Our target is a prolamin-like domain containing protein from the Cannabaceae.

Its sequence, which may cover just one domain: MEVFCLATRATAIMLMLQGVLVVTTSTAAPPPVSEFLHDCEVKIASCGKEIFLNIVKNATVTTACCHRLVFMGKPCHDGLVSHLVSLPSFKGNKAQLLAAAQRIWDYCASVPY

The starting nanobody, numbered sequentially like the target: QVQLVESGGGLVQAGGSLRLSCAASGSVSNLFSMGWYRQAPGKQRELVAVIIGGVIISYADSVEGRSTISSDNAKNTVYLQLSSLKPEDTAVYYCNAFLFEDENSIDVEEYWGQGTQVTVSS

In silico complex, binder last:
Amino acid sequence: MEVFCLATRATAIMLMLQGVLVVTTSTAAPPPVSEFLHDCEVKIASCGKEIFLNIVKNATVTTACCHRLVFMGKPCHDGLVSHLVSLPSFKGNKAQLLAAAQRIWDYCASVPY
Amino acid sequence: QVQLVESGGGLVQAGGSLRLSCAASGSVSNLFSMGWYRQAPGKQRELVAVIIGGVIISYADSVEGRSTISSDNAKNTVYLQLSSLKPEDTAVYYCNAFLFEDENSIDVEEYWGQGTQVTVSS
């Protein structure tokens, strides 16, 4: 019997074995970072450009795209931004970009549905 | 100063494919984002696809599954492959780019190409 170490939004079912009343909760391993970030990109869709323009030009983010950002979730938001500022091609100020990304998250998280 | 030059537009039959290219030239060392917008007659310009930092890709819902954006970073060129073309894809396609103004901020300069016409006949 193989035991999986799991990180998932869904709780798996317990399996009994070996005499062991053993926890088995089976979930898939977390996807590789690039696969996770790709899923994040799909969730934000075209609103990703709107969020980016807010961060670098203070452009307005529509209520619809704020809702999309919150739907995508903070782990995705933080992961995409962290990946972006870690690139060798990134020539801007890392601390300023991280701060601006946090500000737009905080704003959009406060927008009523 | 940056110049963006689009190419690859033209007339194509519905169901066909087209590959657009946009080459950035000039002072491109701080180039960070390239992408494609389109504008049909009487409509607002809309995003088609963008690459941010060479790695983060965003597509408009209207072209997802029918388009692929890619880049050749050595040539500062971005490509848009359009497939399964429909008459409603008829538009002028514009290349867009952002460059960081300097290394001490996150302010960007925005540049646009002159556009290339794509016409899809039914």
């Amino acid at each position: 019997m193989e035991v999986f170490c799991l990180a998932t939004r869904a709780t798996a079912i317990m399996l009994m074995l070996q005499g062991v009343l053993v926890v088995t909760t089976s979930t898939a391993a977390p996807p590789p970072v690039s696969e996770f970030l790709h899923d994040c990109e799909v969730k934000i869709a075209s609103c990703g450009k709107e969020i980016f323009l807010n961060i670098v030009k203070n452009a307005t983010v529509t209520t619809a795209c704020c809702h999309r950002l919150v739907f995508m979730g903070k782990p995705c938001h933080d992961g995409l931004v962290s990946h972006l500022v870690s690139l060798p091609s990134f020539k801007g100020n890392k601390a300023q970009l991280l701060a601006a990304a946090q500000r737009i998250w905080d704003y959009c998280a406060s927008v009523p549905y | 100063q940056v110049q963006l030059v689009e190419s690859g537009g033209g007339l194509v039959q519905a169901g066909g494919s087209l590959r657009l290219s946009c080459a950035a030239s000039g002072s491109v060392s701080n180039l960070f984002s390239m992408g494609w917008y389109r504008q049909a007659p009487g409509k607002q310009r809309e995003l088609v696809a963008v690459i941010i930092g060479g790695v983060i890709i965003s597509y408009a819902d209207s072209v997802e599954g029918r388009s692929t954006i890619s880049s050749d970073n050595a040539k500062n060129t971005v490509y848009l492959q359009l497939s399964s073309l429909k008459p409603e894809d008829t538009a002028v396609y514009y290349c867009n780019a952002f460059l960081f103004e300097d290394e001490n901020s996150i302010d960007v300069e925005e540049y646009w190409g002159q556009g290339t016409q794509v016409t899809v006949s039914s």

All structures and binding effects here are computed rather than measured, so they may be mistaken.

We begin in the nanobody's CDR1, changing serine 29 to asparagine. Predicted binding is stronger, and this design becomes the incumbent, our best so far. Either side chain only grazes the target's Lys91, so local contacts don't explain the gain. Further away, the binder's Ser58 picks up packing against the target's Gly48 and a hydrogen bond to the backbone of Lys49, which may contribute.

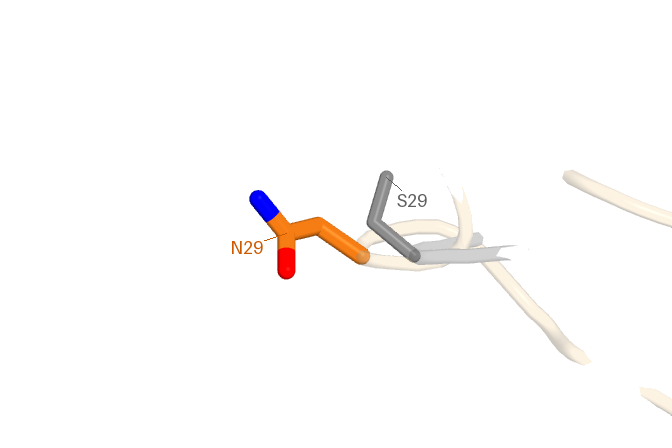
Serine 29 to asparagine, with the old side chain gray and the new one orange; target residues, blue in these close-ups, are too distant to appear here. Each close-up shows one of several predicted models, with close polar atoms joined by dashes; some don't hold up in repeat predictions, and the text doesn't count them.

Next, in CDR2, we take isoleucine 56 to lysine. This is expected to reduce affinity sharply. The isoleucine rests against the target's Leu80 and Leu84, whereas the lysine variant cannot be placed on the target with confidence. A charge is probably too costly to bury against those leucines. We keep isoleucine.

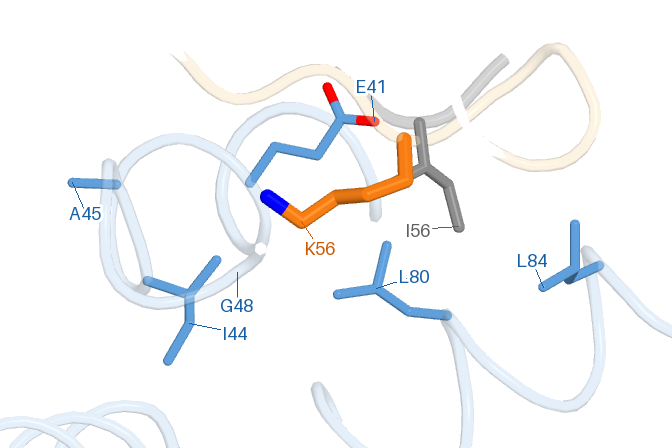
Isoleucine 56 to lysine, overlaid on the incumbent's pose, with target Glu41, Ala45, Leu80 and Leu84.

Round three pairs two CDR3 replacements, serine 105 to threonine and glutamate 110 to leucine. Predicted binding is essentially unchanged, so neither is kept. Threonine preserves the backbone-to-backbone hydrogen bond with the target's Asn93. Leucine gives up the salt bridge to the target's Lys57 and finds no stable partner. That bridge may be dispensable, although the two replacements could be offsetting each other.

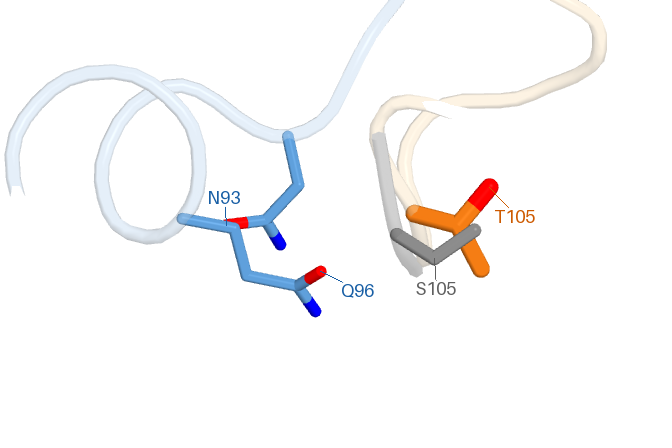
Serine 105 to threonine, beside target Asn93 and Gln96.

Staying in CDR3, we change phenylalanine 100 to leucine. Predicted binding is about the same, and the incumbent stands. The ring lies along the target's Phe90, Lys91 and Gly92, while leucine reaches only Lys91. Meanwhile the binder's Asn104 trades a hydrogen bond to the target's Gln96 for one to Lys91. The loop seems able to accommodate a smaller hydrophobic side chain here.

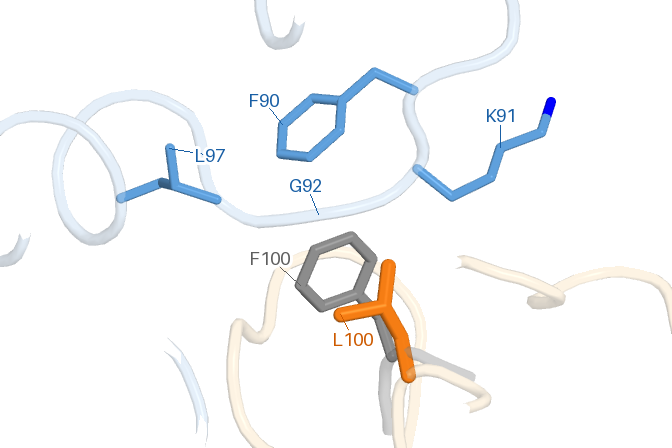
Phenylalanine 100 to leucine, with target Phe90, Lys91, Gly92 and Leu97.

Now to CDR2, and glycine 53 to proline. Predicted binding is far weaker, and we discard it. The glycine makes only glancing contact with the target's Leu84, Leu87 and Ser89, yet with proline no reliable complex emerges. Glycine allows backbone angles that proline forbids, so the loop may need that freedom, or simply lack room for a ring.

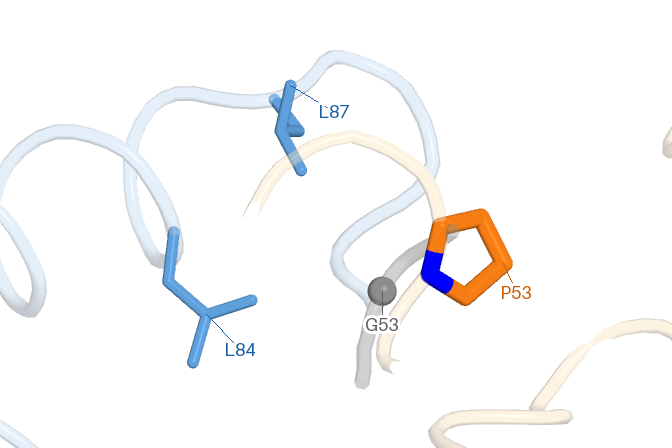
Glycine 53 to proline, overlaid on the incumbent's pose, near target Leu84 and Leu87.

Round six takes serine 58 to proline, also in CDR2. Predicted binding is reduced, so serine stays. It hydrogen-bonds to the backbone of the target's Ala45 and Lys49 and nestles against Gly48 and Lys49. With proline the nanobody shifts, leaving this position just brushing the target's His38, and the binder's Ile56 loses its hold on the target's Leu80 and Leu84. Proline cannot donate a hydrogen bond and also constrains the backbone, and either could matter.

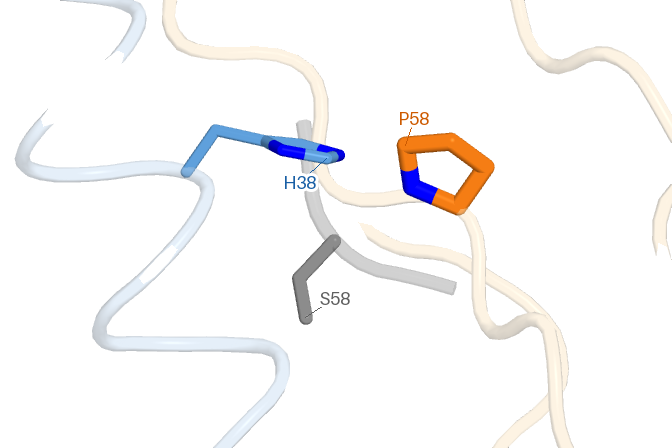
Serine 58 to proline, with the earlier binder superimposed on the new pose, near target His38.

Back in CDR3, we try serine 105 to alanine. Predicted binding is much weaker, and the incumbent remains. The backbone bond to the target's Asn93 survives, so this residue's own contacts don't account for the drop. Its neighbors Asn104 and Ile106, however, both lose backbone hydrogen bonds to the target's Gln96. The hydroxyl may help shape the loop, though those same bonds disappeared in round four without evident cost.

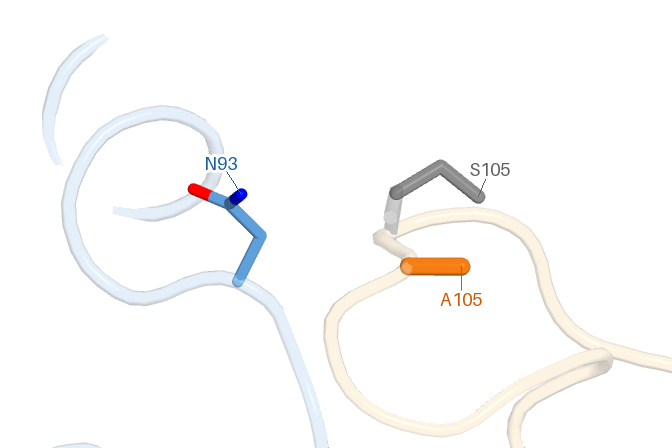
Serine 105 to alanine, with the earlier binder superimposed on the new pose, beside target Asn93.

Round eight changes valine 55 to leucine in CDR2. The replacement is expected to enhance affinity, and it joins Asn29 in a new incumbent. Valine touches the target's His83 and Leu87; leucine keeps His83 and reaches Leu37 and Leu80. The longer side chain plausibly fits this hydrophobic patch between helices better. Nearby packing adjusts too, with the binder's Phe32 gaining the target's Leu87 and Ser89.

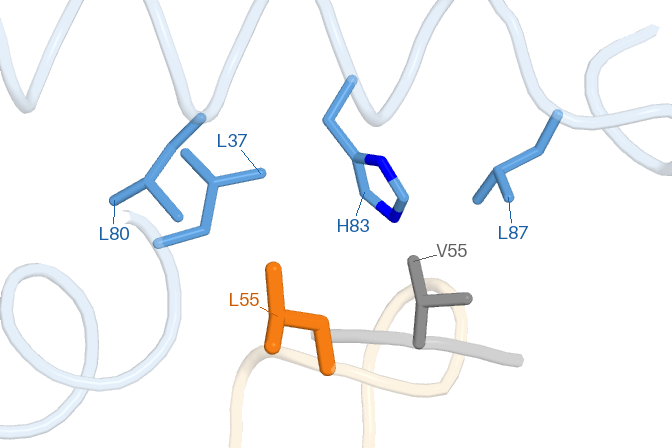
Valine 55 to leucine, among target Leu37, Leu80, His83 and Leu87.

At the same position, we go from leucine 55 to proline. Predicted binding falls steeply, so leucine stays. Proline still meets the target, at His83, Leu84 and Leu87, but lets go of Leu37 and Leu80. Valine lacks those two contacts as well, so shorter reach is probably only part of the story, and proline's rigid backbone may add to the cost.

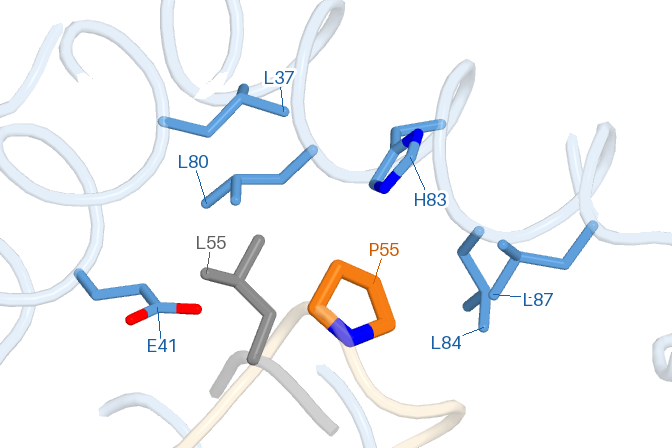
Leucine 55 to proline, with target Leu37, Leu80, His83, Leu84 and Leu87.

Round ten puts another replacement in CDR2, isoleucine 52 to lysine. It is expected to reduce affinity greatly, and we set it aside. Isoleucine sits against the target's Phe52. Lysine instead forms a salt bridge with the target's Glu41, in a shifted pose where the binder's Asn30, Phe32 and Leu47 all lose contacts. The new charge pair apparently cannot make up for the disturbed packing.

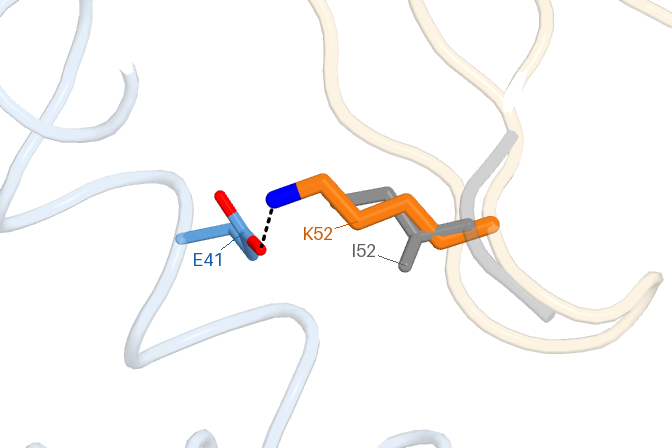
Isoleucine 52 to lysine, with the earlier binder superimposed on the new pose, beside target Glu41.

We turn to CDR3 for aspartate 102 to glutamate. Predicted binding is markedly weaker, and aspartate is retained. It only skims the target's Lys91, Gly92 and Asn93, and glutamate has no lasting contact, so direct interactions explain little. Next door, the binder's Glu103 loses its backbone bond to the target's Lys91 while Asn104 gains one. Perhaps the extra methylene changes how the loop lines up.

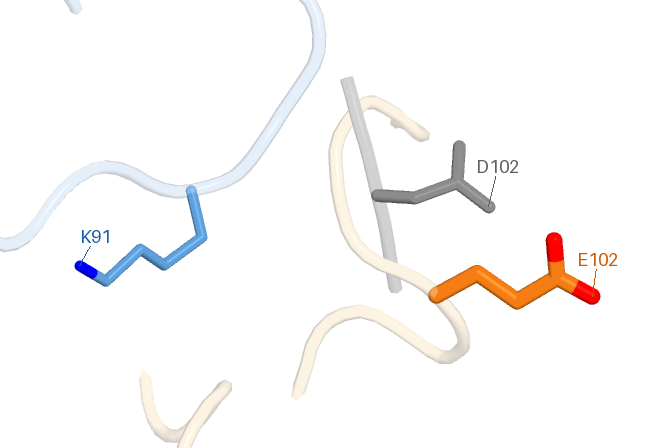
Aspartate 102 to glutamate, near target Lys91.

Round twelve combines phenylalanine 98 to valine with serine 105 to glycine, both in CDR3. Predicted binding is severely reduced, and neither goes forward. In the incumbent, Phe98 leans on the target's Phe52 and Ser105 pairs with the backbone of the target's Asn93; the variant has no trustworthy pose. Lost aromatic packing and a floppier loop are both plausible causes, and we cannot separate them.

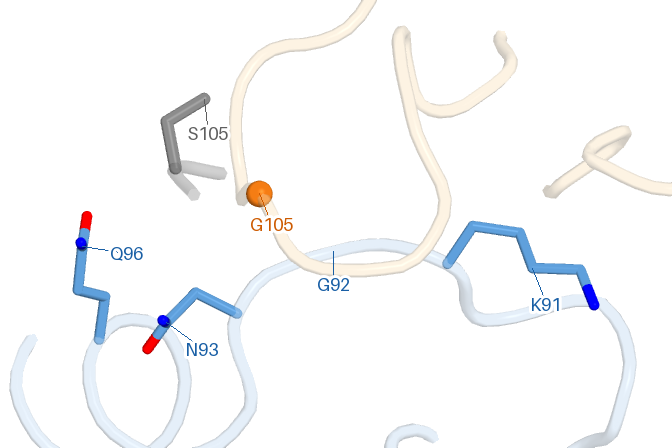
Serine 105 to glycine, overlaid on the incumbent's pose, with target Lys91, Gly92, Asn93 and Gln96.

Returning to CDR2, we change isoleucine 52 to valine. Predicted binding is far weaker, so the incumbent holds. Valine loses the target's Phe52 and only grazes Leu84. The nanobody moves, and its Ser58 loses the hydrogen bond to the target's Lys49. Taken with the lysine result, this suggests that the position needs both hydrophobic character and the right size, down to a single carbon.

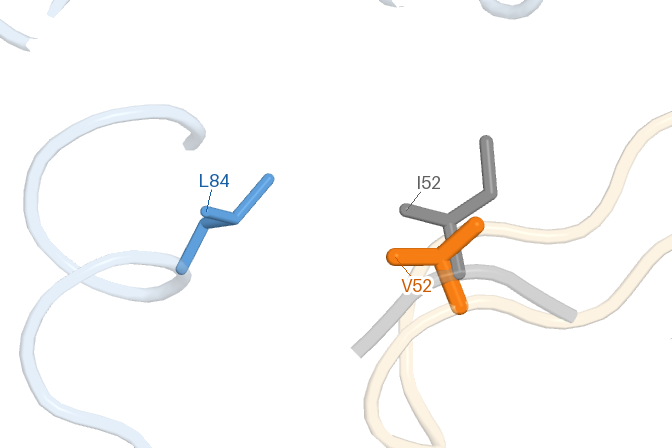
Isoleucine 52 to valine, with the earlier binder superimposed on the new pose, near target Leu84.

Round fourteen brings serine 58 to aspartate in CDR2 and isoleucine 106 to leucine in CDR3. Predicted binding is roughly unchanged, and we carry neither forward. Aspartate stays against the target's Ser46 and Lys49 but drops the hydrogen bond to the Lys49 backbone. Leucine keeps the target's Gln96 and Leu97 and exchanges Ile55 for Val56. The binder's Glu110 also loses its salt bridge. Both positions appear to have some latitude, unless opposing effects cancel.

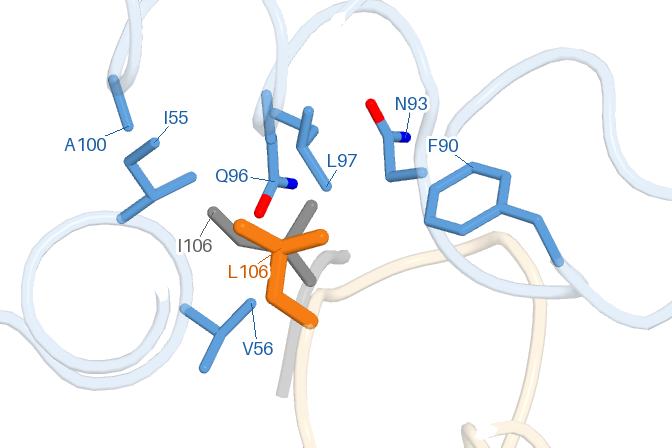
Isoleucine 106 to leucine, among target Ile55, Val56, Gln96 and Leu97.

Then we pair leucine 55 to valine in CDR2 with glutamate 103 to aspartate in CDR3. Together they are expected to reduce affinity substantially, and both are dropped. Valine retreats from the target's Leu37 and Leu80 to its old place by His83 and Leu87. Aspartate loses the backbone hydrogen bonds that Glu103 makes to the target's Lys91 and Asn93. Round eight suggests that valine costs something, but we have no test of the aspartate alone.

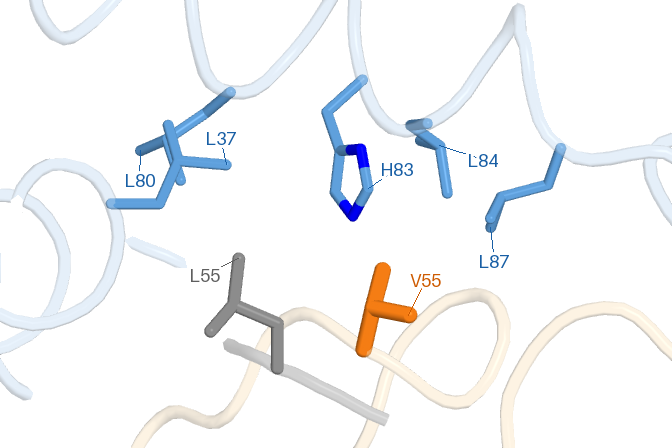
Leucine 55 to valine, with target Leu37, Leu80, His83, Leu84 and Leu87.

Round sixteen takes serine 58 to threonine in CDR2 and serine 105 to threonine in CDR3. Predicted binding is improved, and both enter the incumbent. Thr58 keeps serine's contacts with the target's Ser46 and Lys49, including the hydrogen bond, and Thr105 keeps the backbone pairing with Asn93. The binder's Ile106 trades the target's Ile55 for Asn93. Such similar contacts leave the gain largely unexplained. Threonine's branching may steady the backbone while preserving the hydroxyl, but we cannot credit either replacement individually.

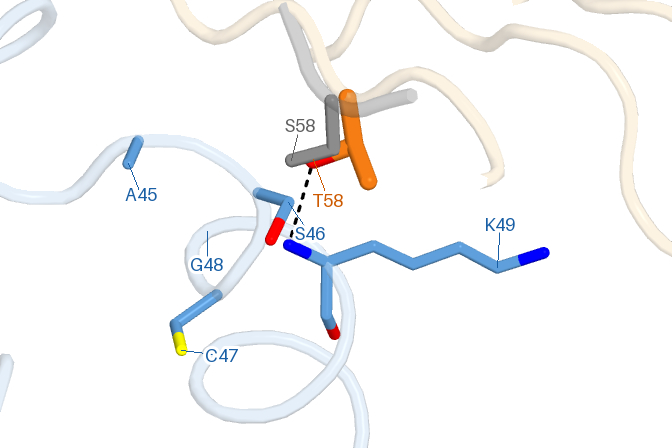
Serine 58 to threonine, beside target Ala45, Ser46, Cys47, Gly48 and Lys49.

That gives us the best design overall, carrying Asn29, Leu55, Thr58 and Thr105. Its modelled interface is a confident one, and its predicted binding is far stronger than that of the starting nanobody.

Here is its sequence: QVQLVESGGGLVQAGGSLRLSCAASGSVNNLFSMGWYRQAPGKQRELVAVIIGGLIITYADSVEGRSTISSDNAKNTVYLQLSSLKPEDTAVYYCNAFLFEDENTIDVEEYWGQGTQVTVSS

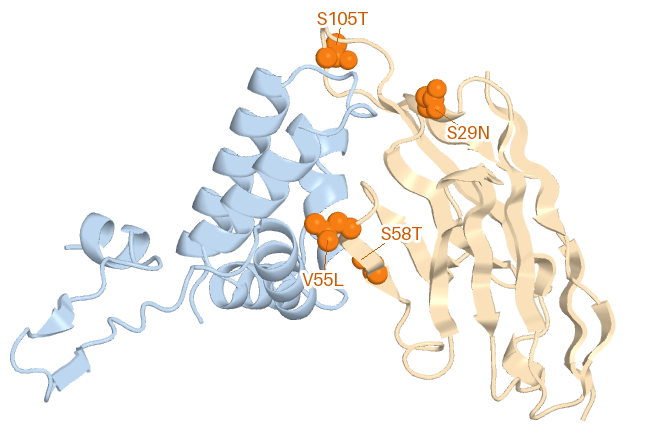
The whole final complex, with the target pale blue, the binder pale orange and the side chains that differ from the start shown as orange spheres.

So what does this target want? The predictions favor well-fitted hydrophobic side chains against its helices. In CDR2, that means isoleucine at 52 against the target's Phe52, leucine at 55 reaching Leu37 and Leu80, and isoleucine at 56 against Gly48 and Leu84. The binder's Phe32 and Phe98 also cover the target's Phe52, though neither was tested alone. Around the target's Lys49, the favored arrangement is a small hydroxyl-bearing residue at binder position 58, supported by Tyr37, Leu47 and Val50.

Along the target's stretch from Lys91 to Gln96, the predictions favor a CDR3 that presents its backbone for hydrogen bonding, with Asp102 and Glu103 retained and serine or threonine at 105. Hydrophobic residues at binder positions 100 and 106 flank this segment and seem to tolerate leucine, and the Glu110 salt bridge looks less important. Asparagine is preferred at 29, for reasons that remain unclear.

The replacements to avoid, on these predictions, are lysine at 52 or 56, valine at 52, proline at 53, 55 or 58, glutamate at 102 and alanine at 105. Even one carbon added or removed can greatly change predicted binding, including at a residue that hardly meets the target.